# Mutations in a nanobody against dihydroneopterin aldolase

The target was dihydroneopterin aldolase from Sphingomonadales.

Target sequence: MGEPQYATRVRVRDLPLLADIGINPDEIGRRQPLVISVELLLSADRVDGIAETVDYRRVAQAAEDLALVHIPLIETFAQRLGERCLDFSMVVEARVSVDKPFALTRGLAGVEVVVVRR

Starting nanobody, numbered sequentially along the chain: QVQLVESGGGLVQPGGSLRLSCAASGFTYDNYWDNWVRQPPGKGLEWVSGIVSKSGYPTYADSVEGRFTIIRDNDKKMVYLQMTSLKTEDTAVYYCARYSLGGSERTYNHEGQGTQVTVSS

Predicted structure:
Amino acid sequence: MGEPQYATRVRVRDLPLLADIGINPDEIGRRQPLVISVELLLSADRVDGIAETVDYRRVAQAAEDLALVHIPLIETFAQRLGERCLDFSMVVEARVSVDKPFALTRGLAGVEVVVVRR
Amino acid sequence: QVQLVESGGGLVQPGGSLRLSCAASGFTYDNYWDNWVRQPPGKGLEWVSGIVSKSGYPTYADSVEGRFTIIRDNDKKMVYLQMTSLKTEDTAVYYCARYSLGGSERTYNHEGQGTQVTVSS
Repeated sequence: MGEPQYATRVRVRDLPLLADIGINPDEIGRRQPLVISVELLLSADRVDGIAETVDYRRVAQAAEDLALVHIPLIETFAQRLGERCLDFSMVVEARVSVDKPFALTRGLAGVEVVVVRR
Repeated sequence: QVQLVESGGGLVQPGGSLRLSCAASGFTYDNYWDNWVRQPPGKGLEWVSGIVSKSGYPTYADSVEGRFTIIRDNDKKMVYLQMTSLKTEDTAVYYCARYSLGGSERTYNHEGQGTQVTVSS
């Protein structure tokens, strides 16, 4: 029988962070909570060493770095975080979810963006 | 499913103090982020403070940092907001809300009635 094939995703789930986000005048310059989730599909079939995977702490740091500057739309935040994740050469797809939990009086507002390497 | 009930609001003079309570009941996930949010008169929701259950890590909005303290009591299933140096701008209905972290179900709840804080001379 043939050897198994693998699809490996590295994940950061439900990372709460404060971000300068929004287009309304009363939002600009003050931080609001977001909840970030990222799934990264790796290019390697089998992961045998650290060179073939991504340190999820670097993914979390990338989200925190983006949160330091004003970004008007959570769609844009998610797109930029996904692009940053594709800077890791072993990543072929980045799925980014951004929830803005207090944007609505009821329910959860959020976006999901998938960024794929060419 | 978690129910969250707010209490402890009242009328207080500027410079005064209050302690808000949030009682949690029902099913509890392993990790969650408990938050205080407020709605000033005629305005939308404004996030005030949050605390992550496992780490105990607190965060604060810039407008309240240094004046408010968020506190968890796991034994009593309570979250508190200790407010000091209150200003008229702190007048609002205060709600607690919980966001589940790392679970299969994403939930948050601020459907309680809230508790009114009024800061005036």

All structures and binding effects described here were predicted by computation, and none was measured.

## Round 1: p.Tyr57Trp

Binder Tyr57, which had no consistent contact with the target, was changed to tryptophan. Once p.Tyr57Trp was made, the predicted interaction was strengthened, and this variant became the parent for subsequent mutations. Trp57 lay against target Pro16, probably because the larger indole could reach the proline ring. Nearby, binder Thr59 met target Leu18, while the binder's Tyr60 backbone and Glu65 side chain engaged target Arg31.

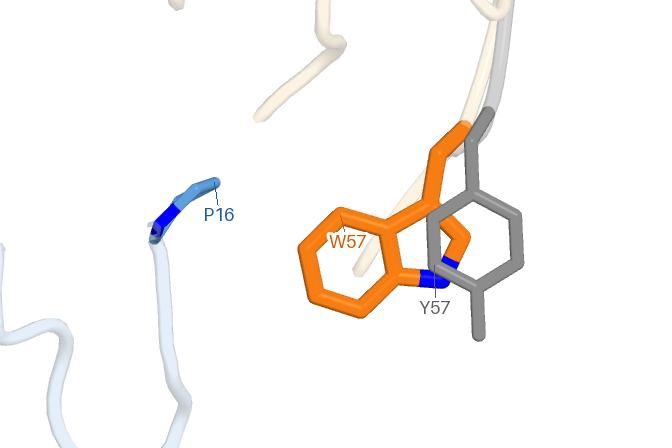
The p.Tyr57Trp site with target Pro16, showing the old side chain in gray, the new in orange and the target in blue. Throughout, dashed lines are the polar contacts of just the one model drawn; the text counts only contacts that most of the models share.

## Round 2: p.Leu101Tyr

Tyrosine replaced binder Leu101, which rested against target Asp14. The p.Leu101Tyr variant was predicted to bind less strongly and was set aside. Tyr101 still touched Asp14, but binder Tyr60 and Glu65 lost their links to target Arg31, suggesting that the bulkier ring shifted the binder.

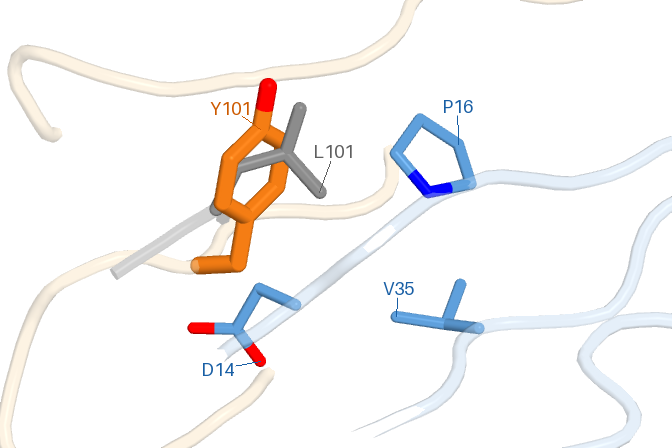
The p.Leu101Tyr site with target Asp14, Pro16 and Val35.

## Round 3: p.Ser100Leu

Binder Ser100, which only grazed target Asp14, became leucine. In the model, the p.Ser100Leu mutant looked neither better nor worse, so the parent was retained. Leucine made the same marginal contact, and its extra hydrophobic surface apparently found nothing to cover.

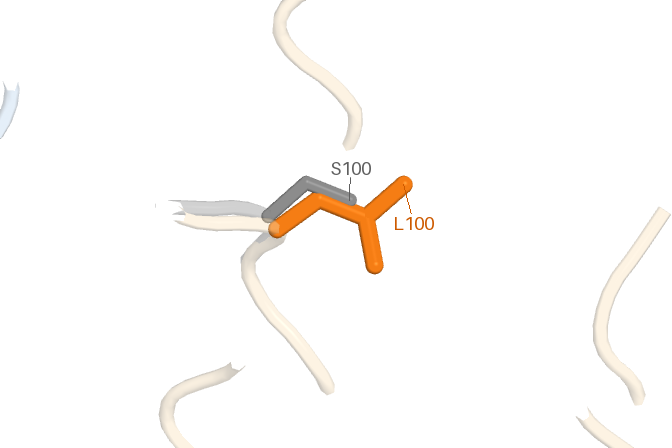
The p.Ser100Leu site, with no target residue near enough to draw.

## Round 4: p.Tyr108Leu

Binder Tyr108, which lacked a stable target contact in this parent, was changed to leucine. The p.Tyr108Leu form was computed to grip the target more tightly and became the parent. Binder Leu108 settled against target loop residues Pro101 and Phe102, although binder Glu65 lost its salt bridge to target Arg31. A compact aliphatic side chain probably fitted this nonpolar patch better than a long phenol.

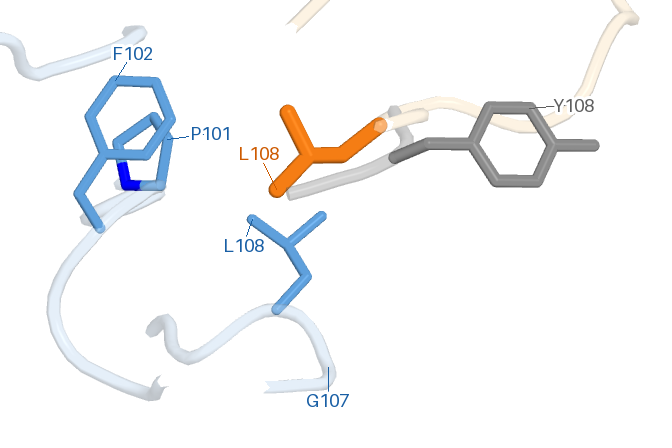
The p.Tyr108Leu site with target Pro101, Phe102, Gly107 and Leu108.

## Round 5: p.Asn35Glu

Glutamate replaced binder Asn35, which sat against target Phe102. With p.Asn35Glu, the complex was expected to be far less stable, and the mutation was dropped. The binder could not be placed reliably, leaving its new contacts unknown. Burying a negative charge beside the phenyl ring was one plausible cost.

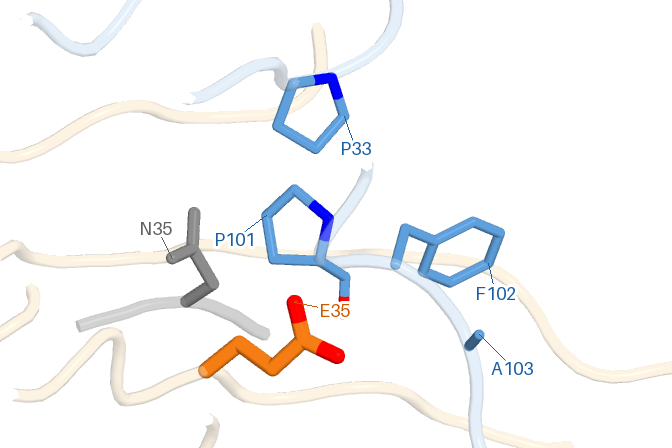
The p.Asn35Glu site with target Pro33, Pro101, Phe102 and Ala103.

## Round 6: p.Gly102Tyr

Binder Gly102, whose backbone hydrogen-bonded to target Asp14, became tyrosine. The predicted effect of p.Gly102Tyr was weaker binding, so glycine stayed. Tyr102 merely brushed Asp14, and a new salt bridge from binder Arg106 to target Asp99 did not compensate. Glycine's flexibility may have been needed to orient the lost backbone bond.

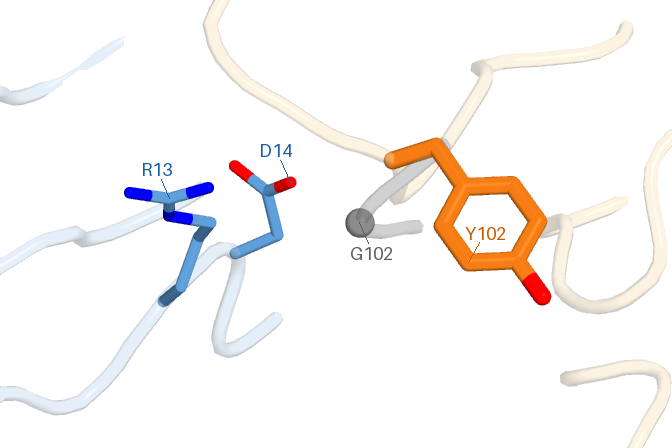
The p.Gly102Tyr site with target Arg13 and Asp14.

## Round 7: p.Thr59Met

Methionine replaced binder Thr59, which touched target Leu18. After p.Thr59Met, the modelled interaction remained about as strong as in the parent, which was kept. Met59 contacted target Pro16 instead, and binder Ala97 parted from target Phe102. The longer side chain seemed only to trade one nonpolar contact for another.

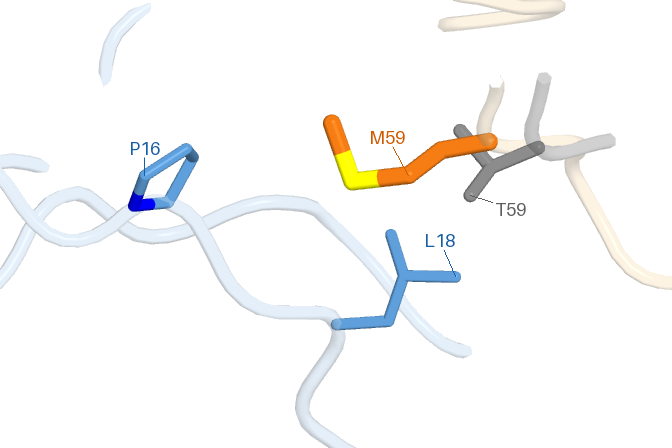
The p.Thr59Met site with target Pro16 and Leu18.

## Round 8: p.Leu101His

Binder Leu101, lying against target Asp14, was changed to histidine. The p.Leu101His variant was expected to bind less strongly and was not kept. His101 still met Asp14, but binder Gly102 lost its bond to that residue, and packing at binder Thr59 and Tyr99 diminished. Target Arg13 gained a bond to the backbone of binder Gly103 but also lay near binder Arg106, possibly causing repulsion.

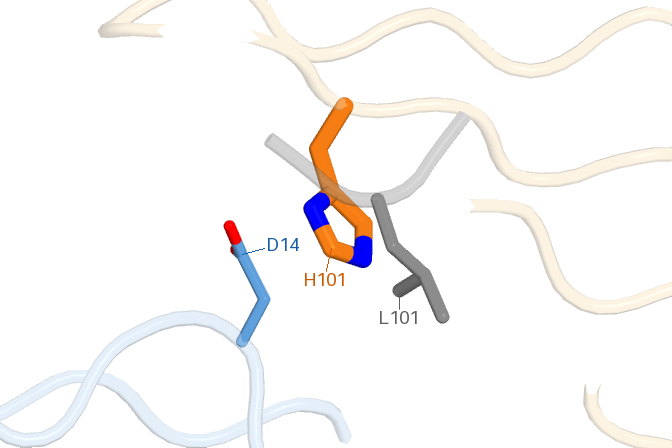
The p.Leu101His site with target Asp14, the parent superimposed on the new pose.

## Round 9: p.Pro58Ile

Isoleucine replaced binder Pro58, which had no persistent target contact. The p.Pro58Ile mutant looked like an improvement in the prediction and became the parent. Ile58 had no persistent contact either, but its neighbor Trp57 now reached target Leu17. The benefit was probably indirect, with removal of the rigid proline letting the tryptophan settle along the target strand.

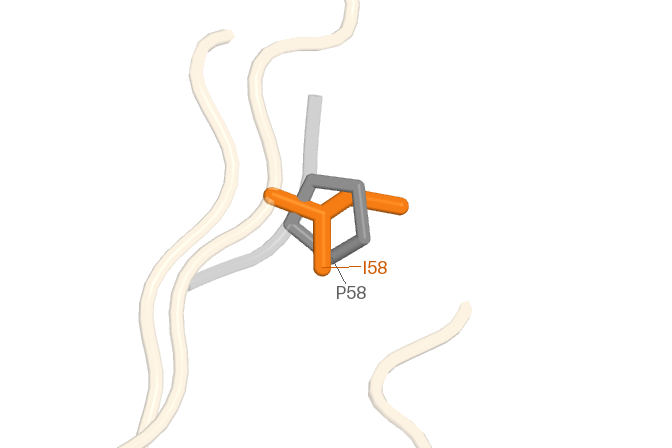
The p.Pro58Ile site, with no target residue near enough to draw.

## Round 10: p.Tyr99Trp

Tryptophan replaced binder Tyr99, which contacted target Val35, Asp99, Pro101 and Leu108 and hydrogen-bonded to the aspartate. The p.Tyr99Trp form was predicted to grip far less tightly and was discarded. Trp99 touched the same residues without the hydrogen bond, and binder Trp33 separated from target Leu18. The indole may have been too bulky for this site.

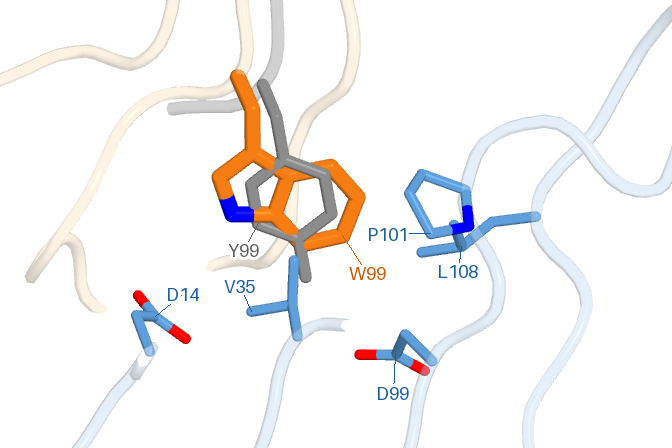
The p.Tyr99Trp site with target Asp14, Val35, Asp99, Pro101 and Leu108.

## Round 11: p.Tyr99Ile

Binder Tyr99, with its broad packing and bond to target Asp99, was next changed to isoleucine. With p.Tyr99Ile, the computed complex was about as stable as before, and the parent stood. Ile99 met target Pro101 and Phe102, binder Arg106 covered target Val35 and Leu108, and binder His110 bonded to the backbone of target Thr105. These gains apparently offset losses here and at binder Leu45, Trp47 and Trp57, implying that tyrosine's hydrogen bond was dispensable.

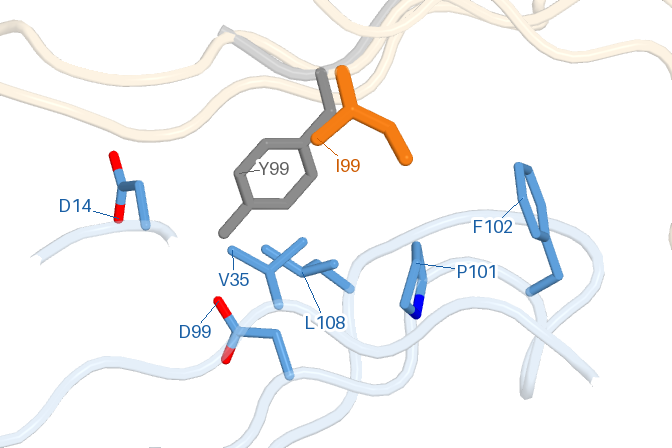
The p.Tyr99Ile site with target Val35, Asp99, Pro101, Phe102 and Leu108.

## Round 12: p.Tyr99Pro

Proline then replaced binder Tyr99, which spanned target Val35, Asp99, Pro101 and Leu108. The expected effect of p.Tyr99Pro was much weaker binding, so tyrosine stayed. Pro99 touched only target Phe102. Despite some new contacts nearby, binder Trp33, Trp57 and Arg106 lost their links to target Leu18, Leu17 and Ser37, respectively. Proline probably underfilled the site and constrained the backbone.

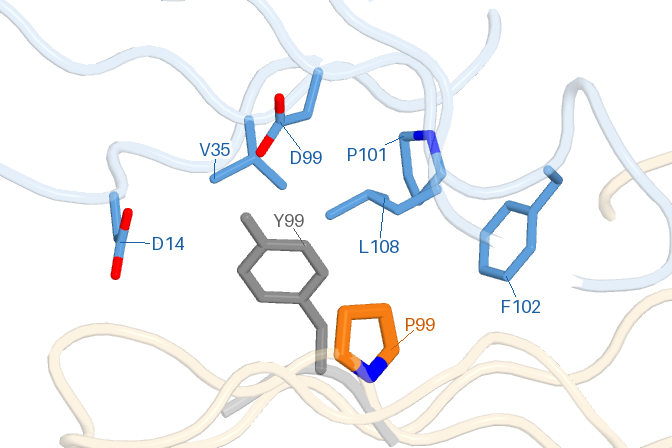
The p.Tyr99Pro site with target Val35, Asp99, Pro101, Phe102 and Leu108.

## Round 13: p.Leu101His

Histidine again replaced binder Leu101 against target Asp14, now in the parent carrying Ile58. Once p.Leu101His was made, the predicted interaction was severely undermined, and leucine was retained. His101 hydrogen-bonded to Asp14, and binder His110 to the backbone of target Thr105, but contacts with target Leu17, Leu18 and Arg31 were lost. The local bond may have come at the expense of the wider fit.

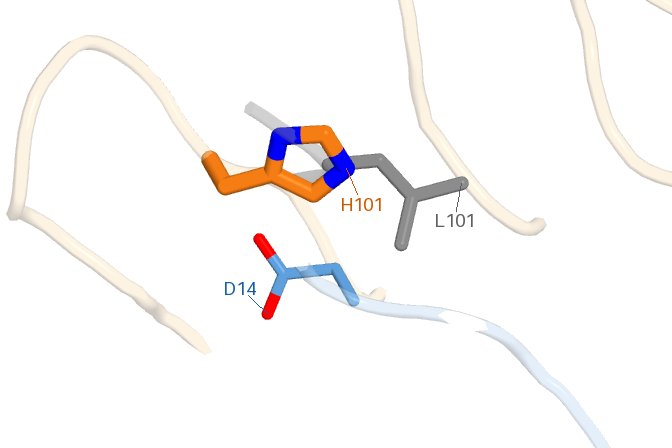
The p.Leu101His site with target Asp14, the parent overlaid on the new pose.

## Round 14: p.Thr59Arg

Binder Thr59, in contact with target Leu18, became arginine. The p.Thr59Arg variant was computed to bind less strongly and was dropped. Arg59 kept that contact but placed a positive charge near target Arg31, a likely source of repulsion. Binder Trp33 also left target Leu18, and binder Arg106 lost its bond to target Ser37.

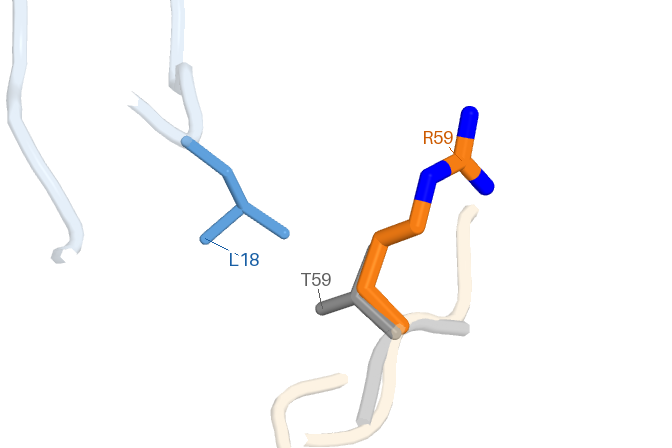
The p.Thr59Arg site with target Leu18.

## Round 15: p.Leu108Pro

Proline replaced binder Leu108, which covered target Pro101 and Phe102. In the model, the p.Leu108Pro mutant looked like a step backward, so the parent remained. Binder Pro108 touched the target's Leu108 instead, and binder Trp33 lost contact with target Leu18. Proline was presumably too short to span the patch that leucine had occupied.

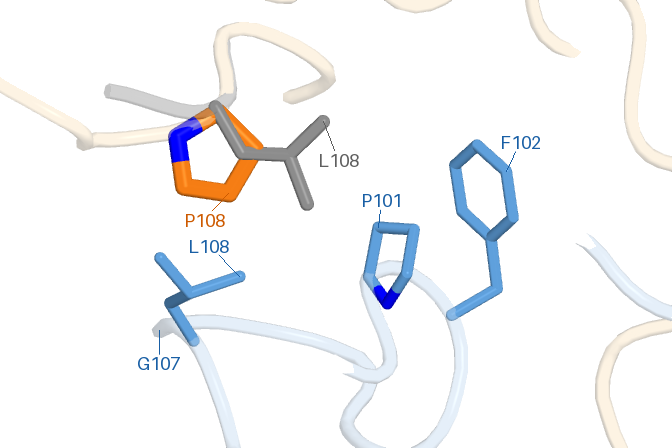
The p.Leu108Pro site with target Pro101, Phe102, Gly107 and Leu108.

## Round 16: p.Leu101Arg

Binder Leu101, still resting on target Asp14, became arginine. The p.Leu101Arg form was predicted to grip less tightly and was not adopted. Arg101 formed a salt bridge with Asp14 but also pressed against target Arg13, while contacts with target Leu17, Leu18 and Arg31 were lost. Repulsion and a poorer overall fit probably outweighed the salt bridge.

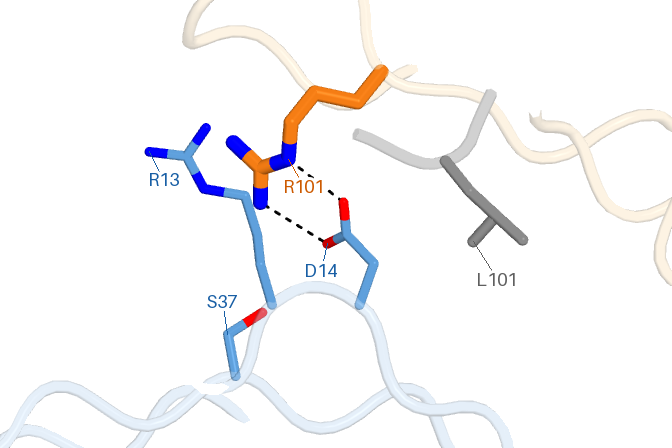
The p.Leu101Arg site with target Arg13, Asp14 and Ser37, the parent superimposed on the new pose.

## The best design: p.Tyr57Trp+p.Pro58Ile+p.Tyr108Leu

The parent established in round 9 was the best overall. It was predicted to be far better than the starting nanobody, and its interface was modelled with confidence.

Final sequence: QVQLVESGGGLVQPGGSLRLSCAASGFTYDNYWDNWVRQPPGKGLEWVSGIVSKSGWITYADSVEGRFTIIRDNDKKMVYLQMTSLKTEDTAVYYCARYSLGGSERTLNHEGQGTQVTVSS

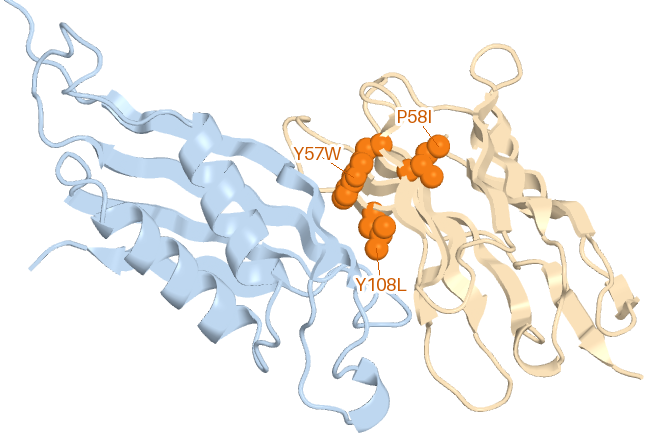
The whole final complex, with the target pale blue, the binder pale orange and the p.Tyr57Trp+p.Pro58Ile+p.Tyr108Leu side chains as orange spheres.

## What the predictions favored

The predictions favored close coverage of two nonpolar regions. On the target strands bearing Pro16, Leu17, Leu18, Pro33 and Val35, the binder used large aromatics at Trp33, Trp47 and Trp57, supported by isoleucine at 58 and an uncharged residue at 59. Around the target's Pro101 and Phe102, it used Asn35, Val37, Leu45, Trp47, Ala97 and Leu108, the last preferred over tyrosine and proline. Between these regions, binder position 99 accepted tyrosine or isoleucine.

Polar contacts completed the interface. Binder Arg106 paired with target Asp14 and Asp99 and bonded to target Ser37 and Ser97, while binder Asp62 and the Tyr60 backbone held target Arg31, although these binder positions were never varied. Beside target Asp14, the preferred binder residues were leucine at 101 and glycine at 102.

On the binder, the predictions disfavored glutamate at 35, arginine at 59, tryptophan or proline at 99, tyrosine at 102, and tyrosine, histidine or arginine at 101. Overall, they favored preserving the fit across the whole surface over adding an isolated hydrogen bond or salt bridge.